# Substitutions in a minibinder against the ribonuclease P protein

The binder covers a surface of the alphaproteobacterial ribonuclease P protein component where strands and a neighboring helix present nonpolar patches amid many arginines and lysines. It is a helical minibinder of 78 residues. All structures and binding effects described here are computed, and none is measured.

Target sequence: MRYNELGLVRLKRRVDFLRVARAGRRFAAPGLVLQVAEGQASGAGKGMEATVGIGFTASKKVGNAVARNRIKRRLRAAVTEVMPKHAAPHRDYVLIGRKATLRRSYADLLADLLTALRRTKSLAGEAETGAAL

Starting binder sequence: DEGDDDIDEMGDEIMRMYAREYLRYVRENRIRSPSALHRLLKRYQGADLDEMLEYMREVAEDPEDRRLIDRALEALQQ

The predicted pose of the binder on its target:
Amino acid sequence: MRYNELGLVRLKRRVDFLRVARAGRRFAAPGLVLQVAEGQASGAGKGMEATVGIGFTASKKVGNAVARNRIKRRLRAAVTEVMPKHAAPHRDYVLIGRKATLRRSYADLLADLLTALRRTKSLAGEAETGAAL
Amino acid sequence: DEGDDDIDEMGDEIMRMYAREYLRYVRENRIRSPSALHRLLKRYQGADLDEMLEYMREVAEDPEDRRLIDRALEALQQ
Repeated sequence: MRYNELGLVRLKRRVDFLRVARAGRRFAAPGLVLQVAEGQASGAGKGMEATVGIGFTASKKVGNAVARNRIKRRLRAAVTEVMPKHAAPHRDYVLIGRKATLRRSYADLLADLLTALRRTKSLAGEAETGAAL
Repeated sequence: DEGDDDIDEMGDEIMRMYAREYLRYVRENRIRSPSALHRLLKRYQGADLDEMLEYMREVAEDPEDRRLIDRALEALQQ
């Protein structure tokens, strides 16, 4: 949102997923893989509020389409709960489902996401200077 | 969120992209043992080494790389 508030923008384009993957910042937790890149489609270049881009995917090796959709739903729930409070702004994030995402408790998925944010230096207030905007 | 087949295909493409990067690293650093390959993958993938090794096998074109990957997969099952 450009109205001086943090905004969350869903990443949907192939080029955004590939760009974030190529940035090389990632952490593989038991219930998810988190990838992070400098924000590009999040509105940071317009000089307004802090925003984050969020994308979800899962490889076909983790299960069939029903399983992958459930994985993405669980990851979206975790993102909705954690990212507004804890994610560094002006970044694009992609969450990749793993085999364990379906069976891991929801509390453990939240903890996994927090750990991944910390390990990629993407916790709000703890982000590296090079990622700050 | 339903009908995300293009996005799920992106997941596979991303993993194949990582696999190509690991193969490049293997060649540049002359990694030729299963244990060295496991160490590389543990550093950057953590878990599910079998899954990444399978992606690497899918994209590898050099027979020597394929043999290394096969030995690394076999070593995981021991």

The binder's first helix supplies most of the interface, resting against target Phe17, Ala21 and Ile96 and hydrogen bonding to Thr57 and Lys60. A binder loop meets target Arg98, and the third helix lies beside target Lys61. Each design is made from and compared with the template, the best design so far, which is initially the starting sequence.

(1) Tyr55Phe removes a third-helix hydroxyl that hydrogen bonds to target Ser59, from a ring resting on Lys61. The predicted effect on binding is favorable. Phenylalanine keeps the Lys61 contact, and binder Asp12 now bonds to Ser59, suggesting that the serine is well served without the hydroxyl. This design becomes the template.

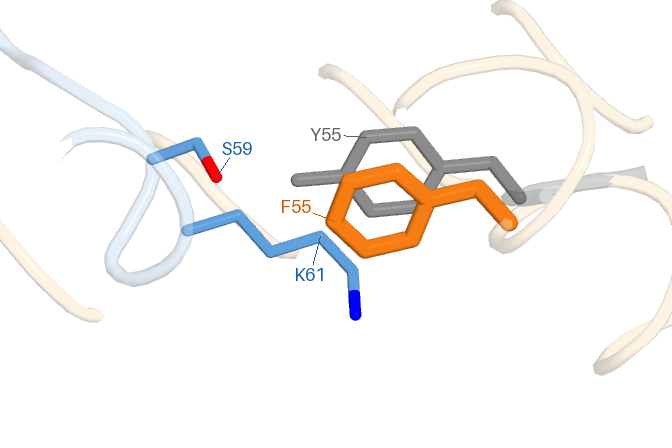
Tyr55Phe, with the old side chain in gray, the new one in orange, and target Ser59 and Lys61 in blue. Dashes in these pictures mark polar contacts in a single prediction; the text counts only contacts that most of the models share.

(2) Asp48Glu lengthens a loop residue that forms a salt bridge with target Arg98 and touches Lys99. The modelled bond with the target is weaker than in the template. Glutamate pairs with target Arg103 instead, and binder Glu51 loses its contacts. The extra methylene probably misplaces the charge.

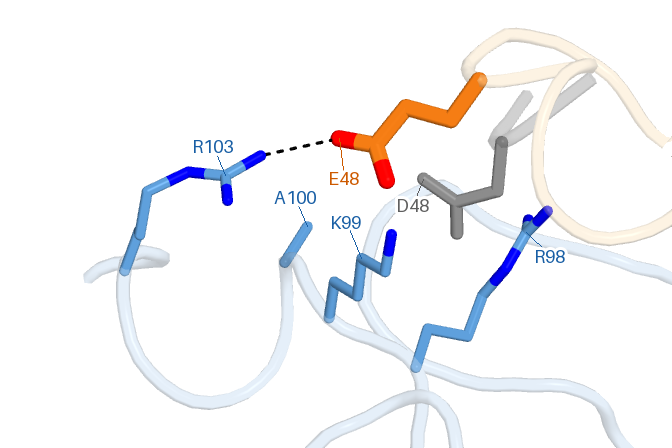
Asp48Glu near target Arg98, Lys99 and Arg103, with the old binder overlaid on the new pose.

(3) Asp12Thr replaces a first-helix carboxylate that hydrogen bonds to target Ser59 and the Lys60 backbone. Predicted binding is worse than that of the template. Threonine keeps the backbone bond but only leans on Ser59, so the site appears to suit a group that can engage both partners.

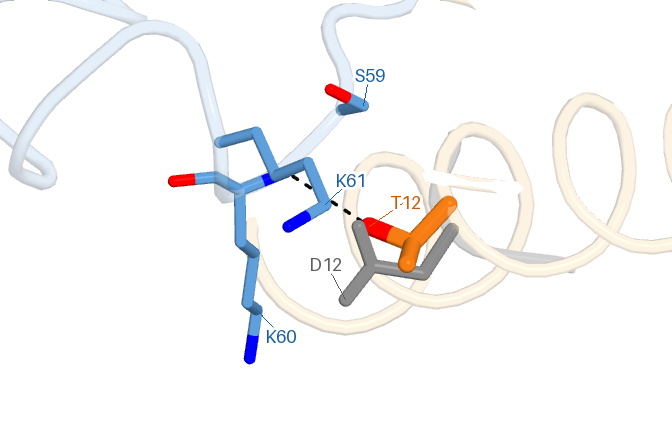
Asp12Thr beside target Ser59, Lys60 and Lys61.

(4) Gln45Pro alters a second-helix residue whose backbone hydrogen bonds to target Arg98. The computed affinity declines. Proline touches target Ala28, but binder positions 45 and 47 both lose their backbone bonds to Arg98, plausibly because the rigid ring distorts the approach to the loop.

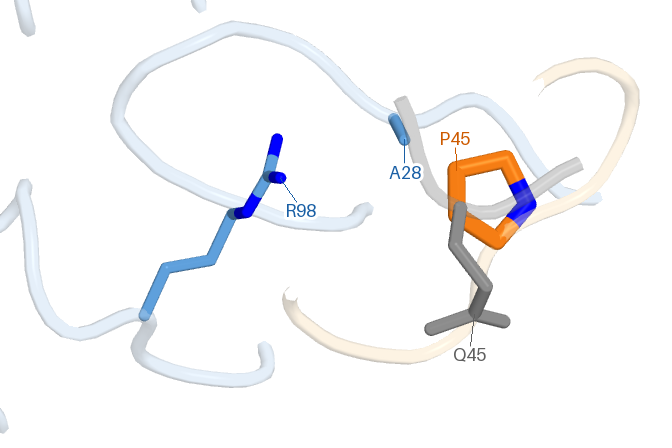
Gln45Pro with target Ala28 and Arg98.

(5) Glu13Asn/Glu51Tyr replaces a first-helix salt bridge partner of target Arg14 and a third-helix residue contacting target Ser59 and Lys61. The predicted verdict is strongly unfavorable. Asn13 has no stable partner, Tyr51 lies against target Val62 and Arg98, and two backbone bonds to Thr57 disappear. Losing two acids against a basic surface is a likely cost, though their shares cannot be separated.

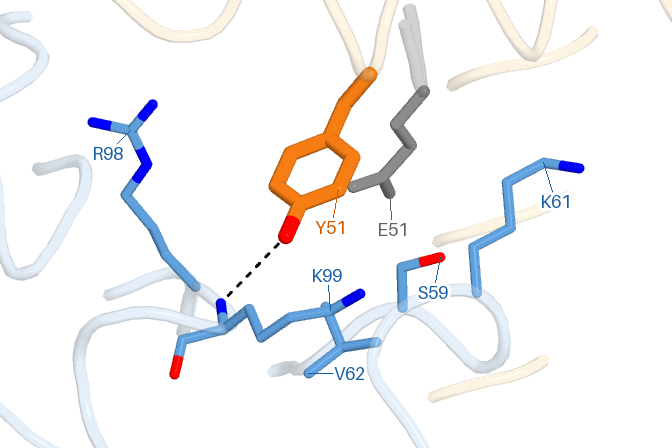
Glu51Tyr among target Ser59, Lys61, Val62 and Arg98.

(6) Tyr44Gly removes a second-helix ring that only grazes target Arg26 and Ala28. The variant is expected to bind more weakly than the template. Glycine still brushes Ala28, while binder Glu51 replaces Asp48 in the salt bridge to target Arg98. The direct contacts explain little; glycine may loosen the helix.

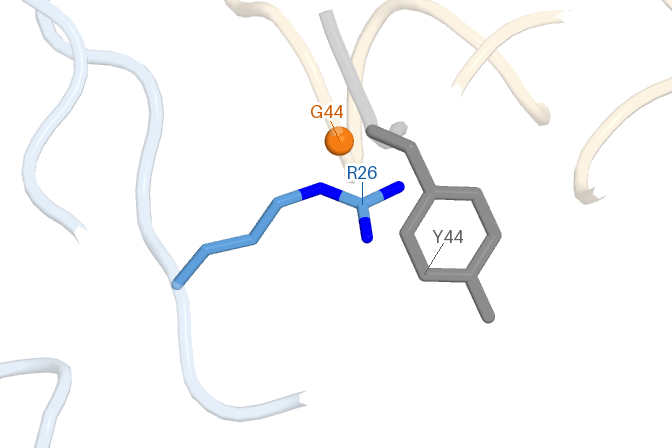
Tyr44Gly near target Arg26.

(7) Tyr18Glu/Glu51Lys changes a first-helix ring that rests on target Arg26 and bonds to Gln35, along with the acid beside target Ser59 and Lys61. Modelled binding is far worse than the template's. Glu18 pairs with Arg26 but gives up Gln35, and Lys51 bonds to the Lys61 backbone. Lost ring packing and added positive charge could both contribute.

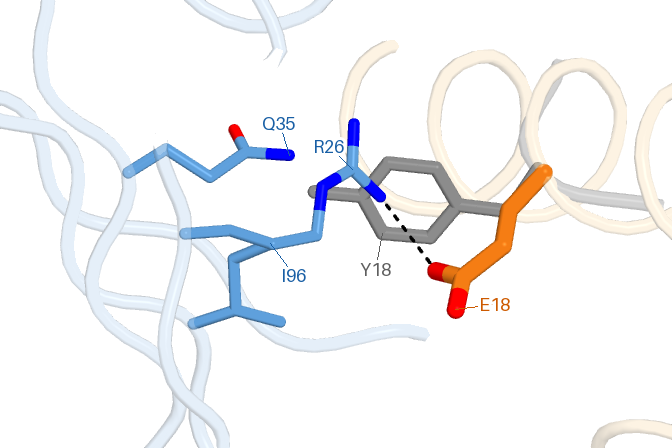
Tyr18Glu with target Arg26, Gln35 and Ile96.

(8) Met10Ile/Tyr18Trp changes two first-helix residues, the methionine lying on target Arg14 and Phe17 and the tyrosine contacting Arg26 and Gln35. The predicted affinity improves. Ile10 keeps the same partners, while Trp18 trades the hydrogen bond for packing across target Arg26, Val33, Gln35 and Ile96. Either the broader ring or the fit of isoleucine may be responsible. Both substitutions enter the template.

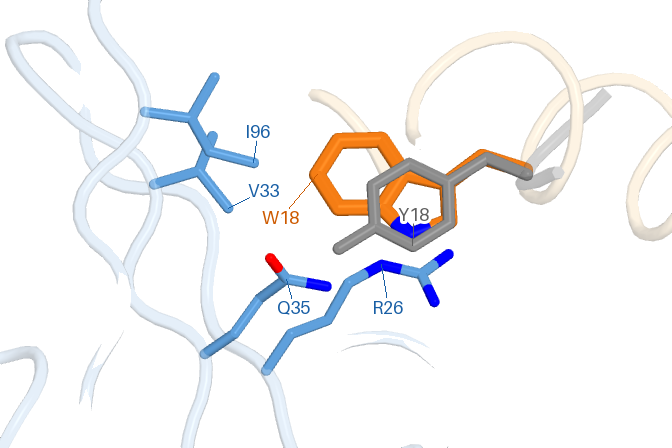
Tyr18Trp against target Arg26, Val33, Gln35 and Ile96.

(9) Met17Phe/Asp48Leu replaces a first-helix contact with target Ala21 and Arg22, together with the loop acid paired with target Arg98. The computed effect on binding is strongly unfavorable. Binder Phe17 retains only Arg22, and Leu48 holds Arg98 through its backbone alone. An ill-fitting ring, the missing charge, or both may account for this.

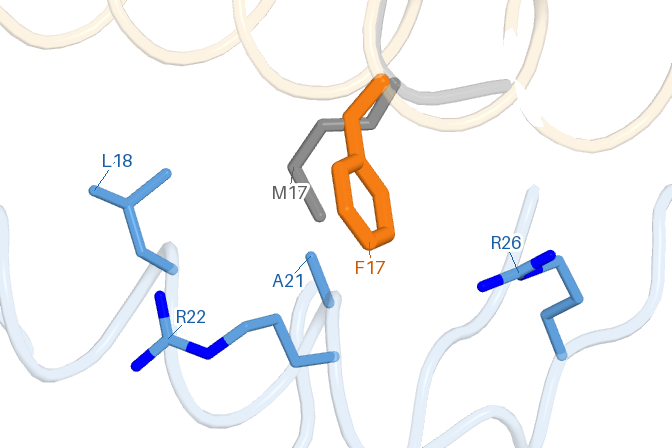
Met17Phe near target Leu18, Ala21, Arg22 and Arg26.

(10) Ile10Leu moves the branch point of the side chain resting on target Arg14 and Phe17. The predicted association is far weaker than in the template. Leucine keeps both partners and adds target Leu18, while binder Met17 and Glu51 lose contacts. Its shape may shift the binder, but the local contacts do not explain so large a drop.

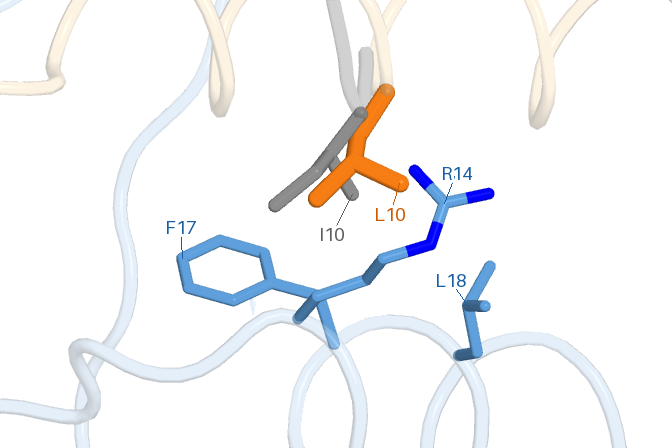
Ile10Leu against target Arg14, Phe17 and Leu18.

(11) Trp18Met replaces the ring spanning target Arg26, Val33, Gln35 and Ile96. Modelled binding is on par with the template, which keeps tryptophan. Methionine contacts only Arg26, so the wider coverage seems dispensable. This hints that Ile10 matters to the gain in design 8, without isolating it.

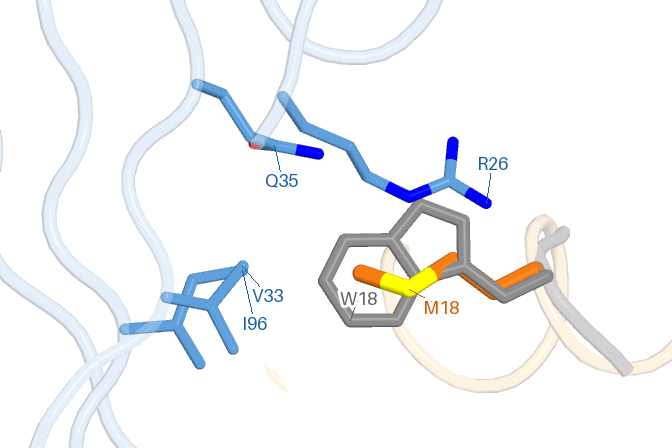
Trp18Met with target Arg26, Val33, Gln35 and Ile96.

(12) Gly11Gln adds a side chain where the first helix's backbone hydrogen bonds to target Thr57. The expected affinity declines sharply. Glutamine touches target Thr57, Ser59 and Ile96, but the backbone bond is lost, and binder Ile7, Ile10 and Ile14 each lose packing. The added bulk probably props the helix away from the surface.

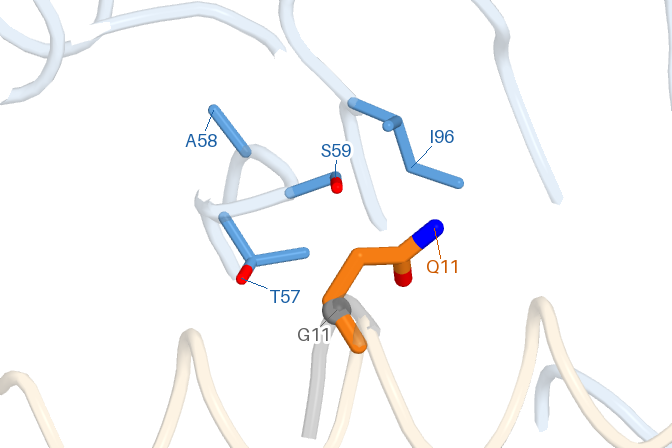
Gly11Gln among target Thr57, Ala58, Ser59 and Ile96.

(13) Asp12Ala/Glu21Thr removes two first-helix acids, one bonded to target Ser59 and Lys60, the other paired with Arg26. The binding prediction is strongly unfavorable. Ala12 scarcely reaches Ser59, Thr21 makes no lasting contact, and binder Glu9 loses its salt bridge to Lys60. Design 3 suggests that position 12 bears part of the cost.

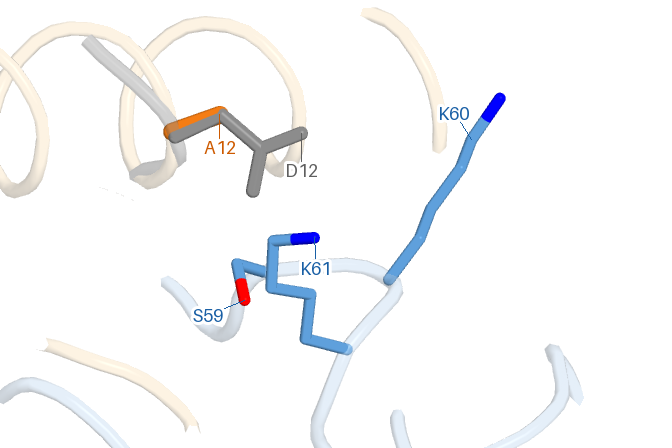
Asp12Ala beside target Ser59, Lys60 and Lys61.

(14) Asp5Gly/Ile10Leu changes a first-helix acid paired with target Arg68 and the isoleucine on target Arg14 and Phe17. The computed interaction is far weaker than in the template. Gly5 makes only glancing contacts, while Leu10 keeps both neighbors. Leucine alone is very costly in design 10, so the price of the lost salt bridge is unclear.

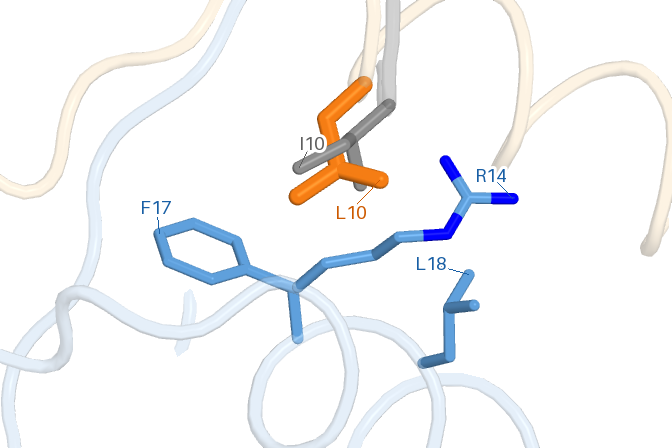
Ile10Leu in the double variant, with target Arg14, Phe17 and Leu18.

(15) Glu9Arg/Glu51Arg reverses the charges of a first-helix partner of target Lys60 and the residue beside target Ser59 and Lys61. Predicted binding is far worse than that of the template. Arg9 hardly meets Lys60. Arg51 lies against target Lys61, Val62 and Lys99, with its charge close to that of Lys99. Repulsion in place of attraction is the likely cause.

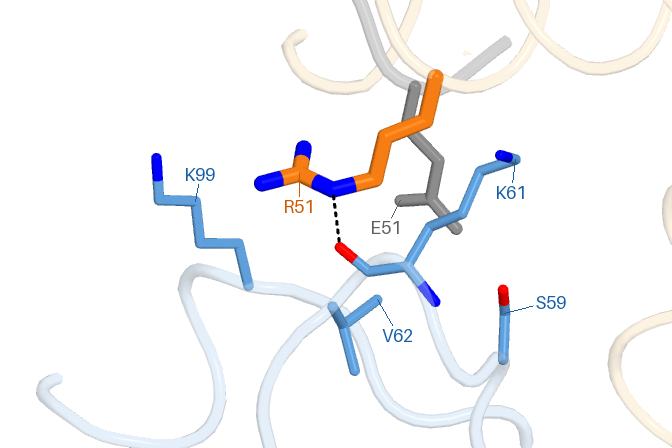
Glu51Arg among target Ser59, Lys61, Val62 and Lys99.

(16) Ile10Glu/Asp48Gln replaces the isoleucine on target Arg14 and Phe17 and the loop acid at target Arg98 and Lys99. The modelled affinity falls steeply. Glu10 keeps its packing and adds a salt bridge to Arg14, while Gln48 turns to the backbone of target Pro30 and Ala100. The new ion pair apparently cannot offset placing charge beside Phe17, loosening the hold on Arg98, or both.

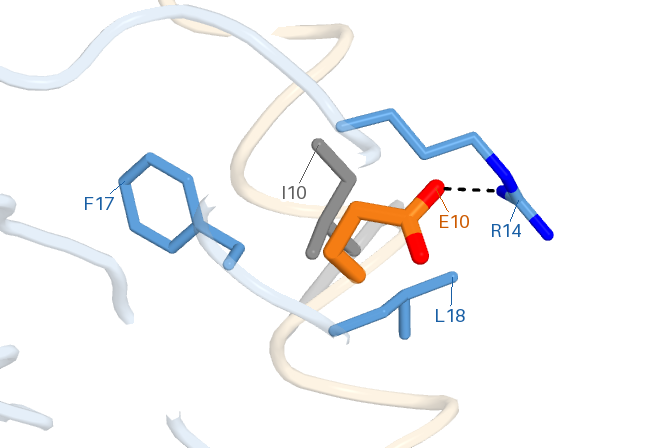
Ile10Glu against target Arg14, Phe17 and Leu18.

(17) Asp50Glu lengthens a third-helix acid paired with target Lys99. The computed verdict is strongly unfavorable. Glutamate finds no stable partner, and binder Asp48 also loses its salt bridge to target Arg98. As in design 2, reach seems to matter even when charge is conserved.

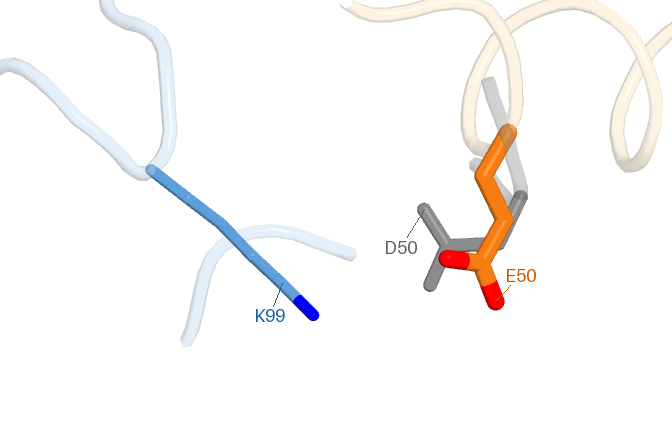
Asp50Glu near target Lys99.

(18) Glu51Ile puts a nonpolar residue where glutamate bonds to target Ser59 and rests on Lys61. The predicted bond with the target is stronger than in the template. Isoleucine nestles against target Lys61, Val62 and Lys99, with no contacts changed elsewhere. Valine and the lysines' hydrocarbon stems probably form a nonpolar patch, which isoleucine covers without the charge that arginine brings. The substitution is carried forward.

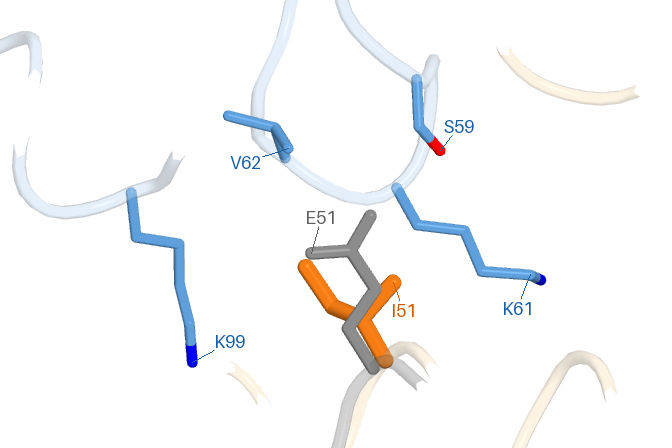
Glu51Ile among target Ser59, Lys61, Val62 and Lys99.

(19) Glu58Asp shortens a third-helix acid that forms a salt bridge with target Lys61. Expected binding is about equal to that of the template, which stays unchanged. Aspartate only skims Lys61. The bridge may be expendable because binder Glu54 pairs with the same lysine.

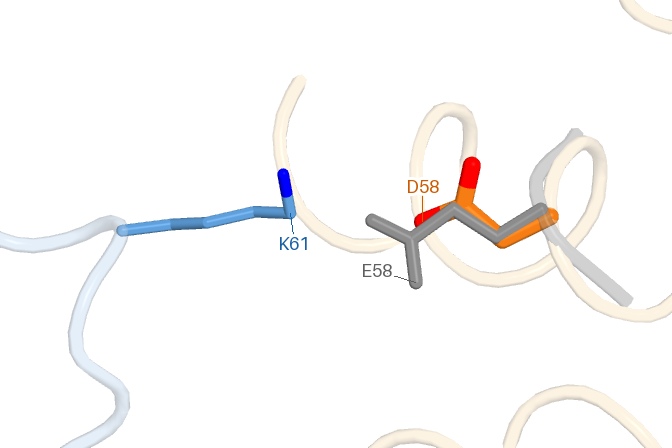
Glu58Asp near target Lys61.

Design 18 is the best of the series and carries Met10Ile/Tyr18Trp/Glu51Ile/Tyr55Phe. It is predicted to bind far better than the starting sequence, and its interface is modelled with confidence.

Final binder sequence: DEGDDDIDEIGDEIMRMWAREYLRYVRENRIRSPSALHRLLKRYQGADLDIMLEFMREVAEDPEDRRLIDRALEALQQ

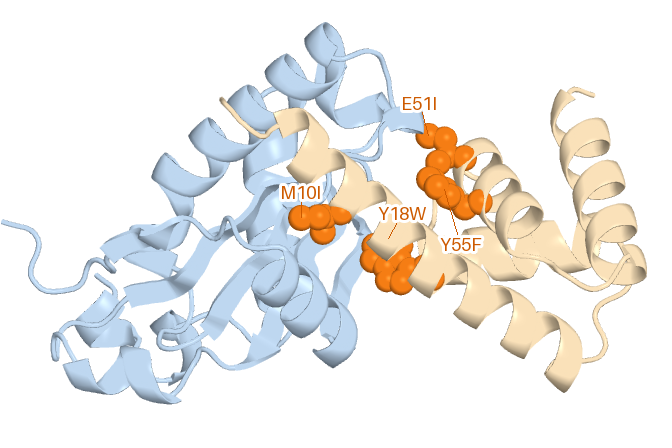
The final complex, with the target in pale blue, the binder in pale orange, and side chains that differ from the start as orange spheres.

The predictions favor a first helix seated closely on the target, with glycine at binder position 11 against target Thr57 and isoleucine at position 10 on target Arg14 and Phe17. Binder Ile7, Ile14 and Met17 extend this nonpolar face, and position 18 accepts tryptophan or methionine against target Arg26. On the third helix, nonpolar Ile51 and Phe55 are preferred beside target Lys61.

Around this packing, the predictions favor well-placed acids: aspartate at binder position 12 for target Ser59 and Lys60, and at positions 48 and 50 near target Arg98 and Lys99. Position 58 tolerates either acid. The changes to avoid are bulk at 11, leucine at 10, longer acids at 48 or 50, glycine at 44 and proline at 45. Replacing acids with lysine or arginine, tested only in paired substitutions, is also disfavored against this basic surface.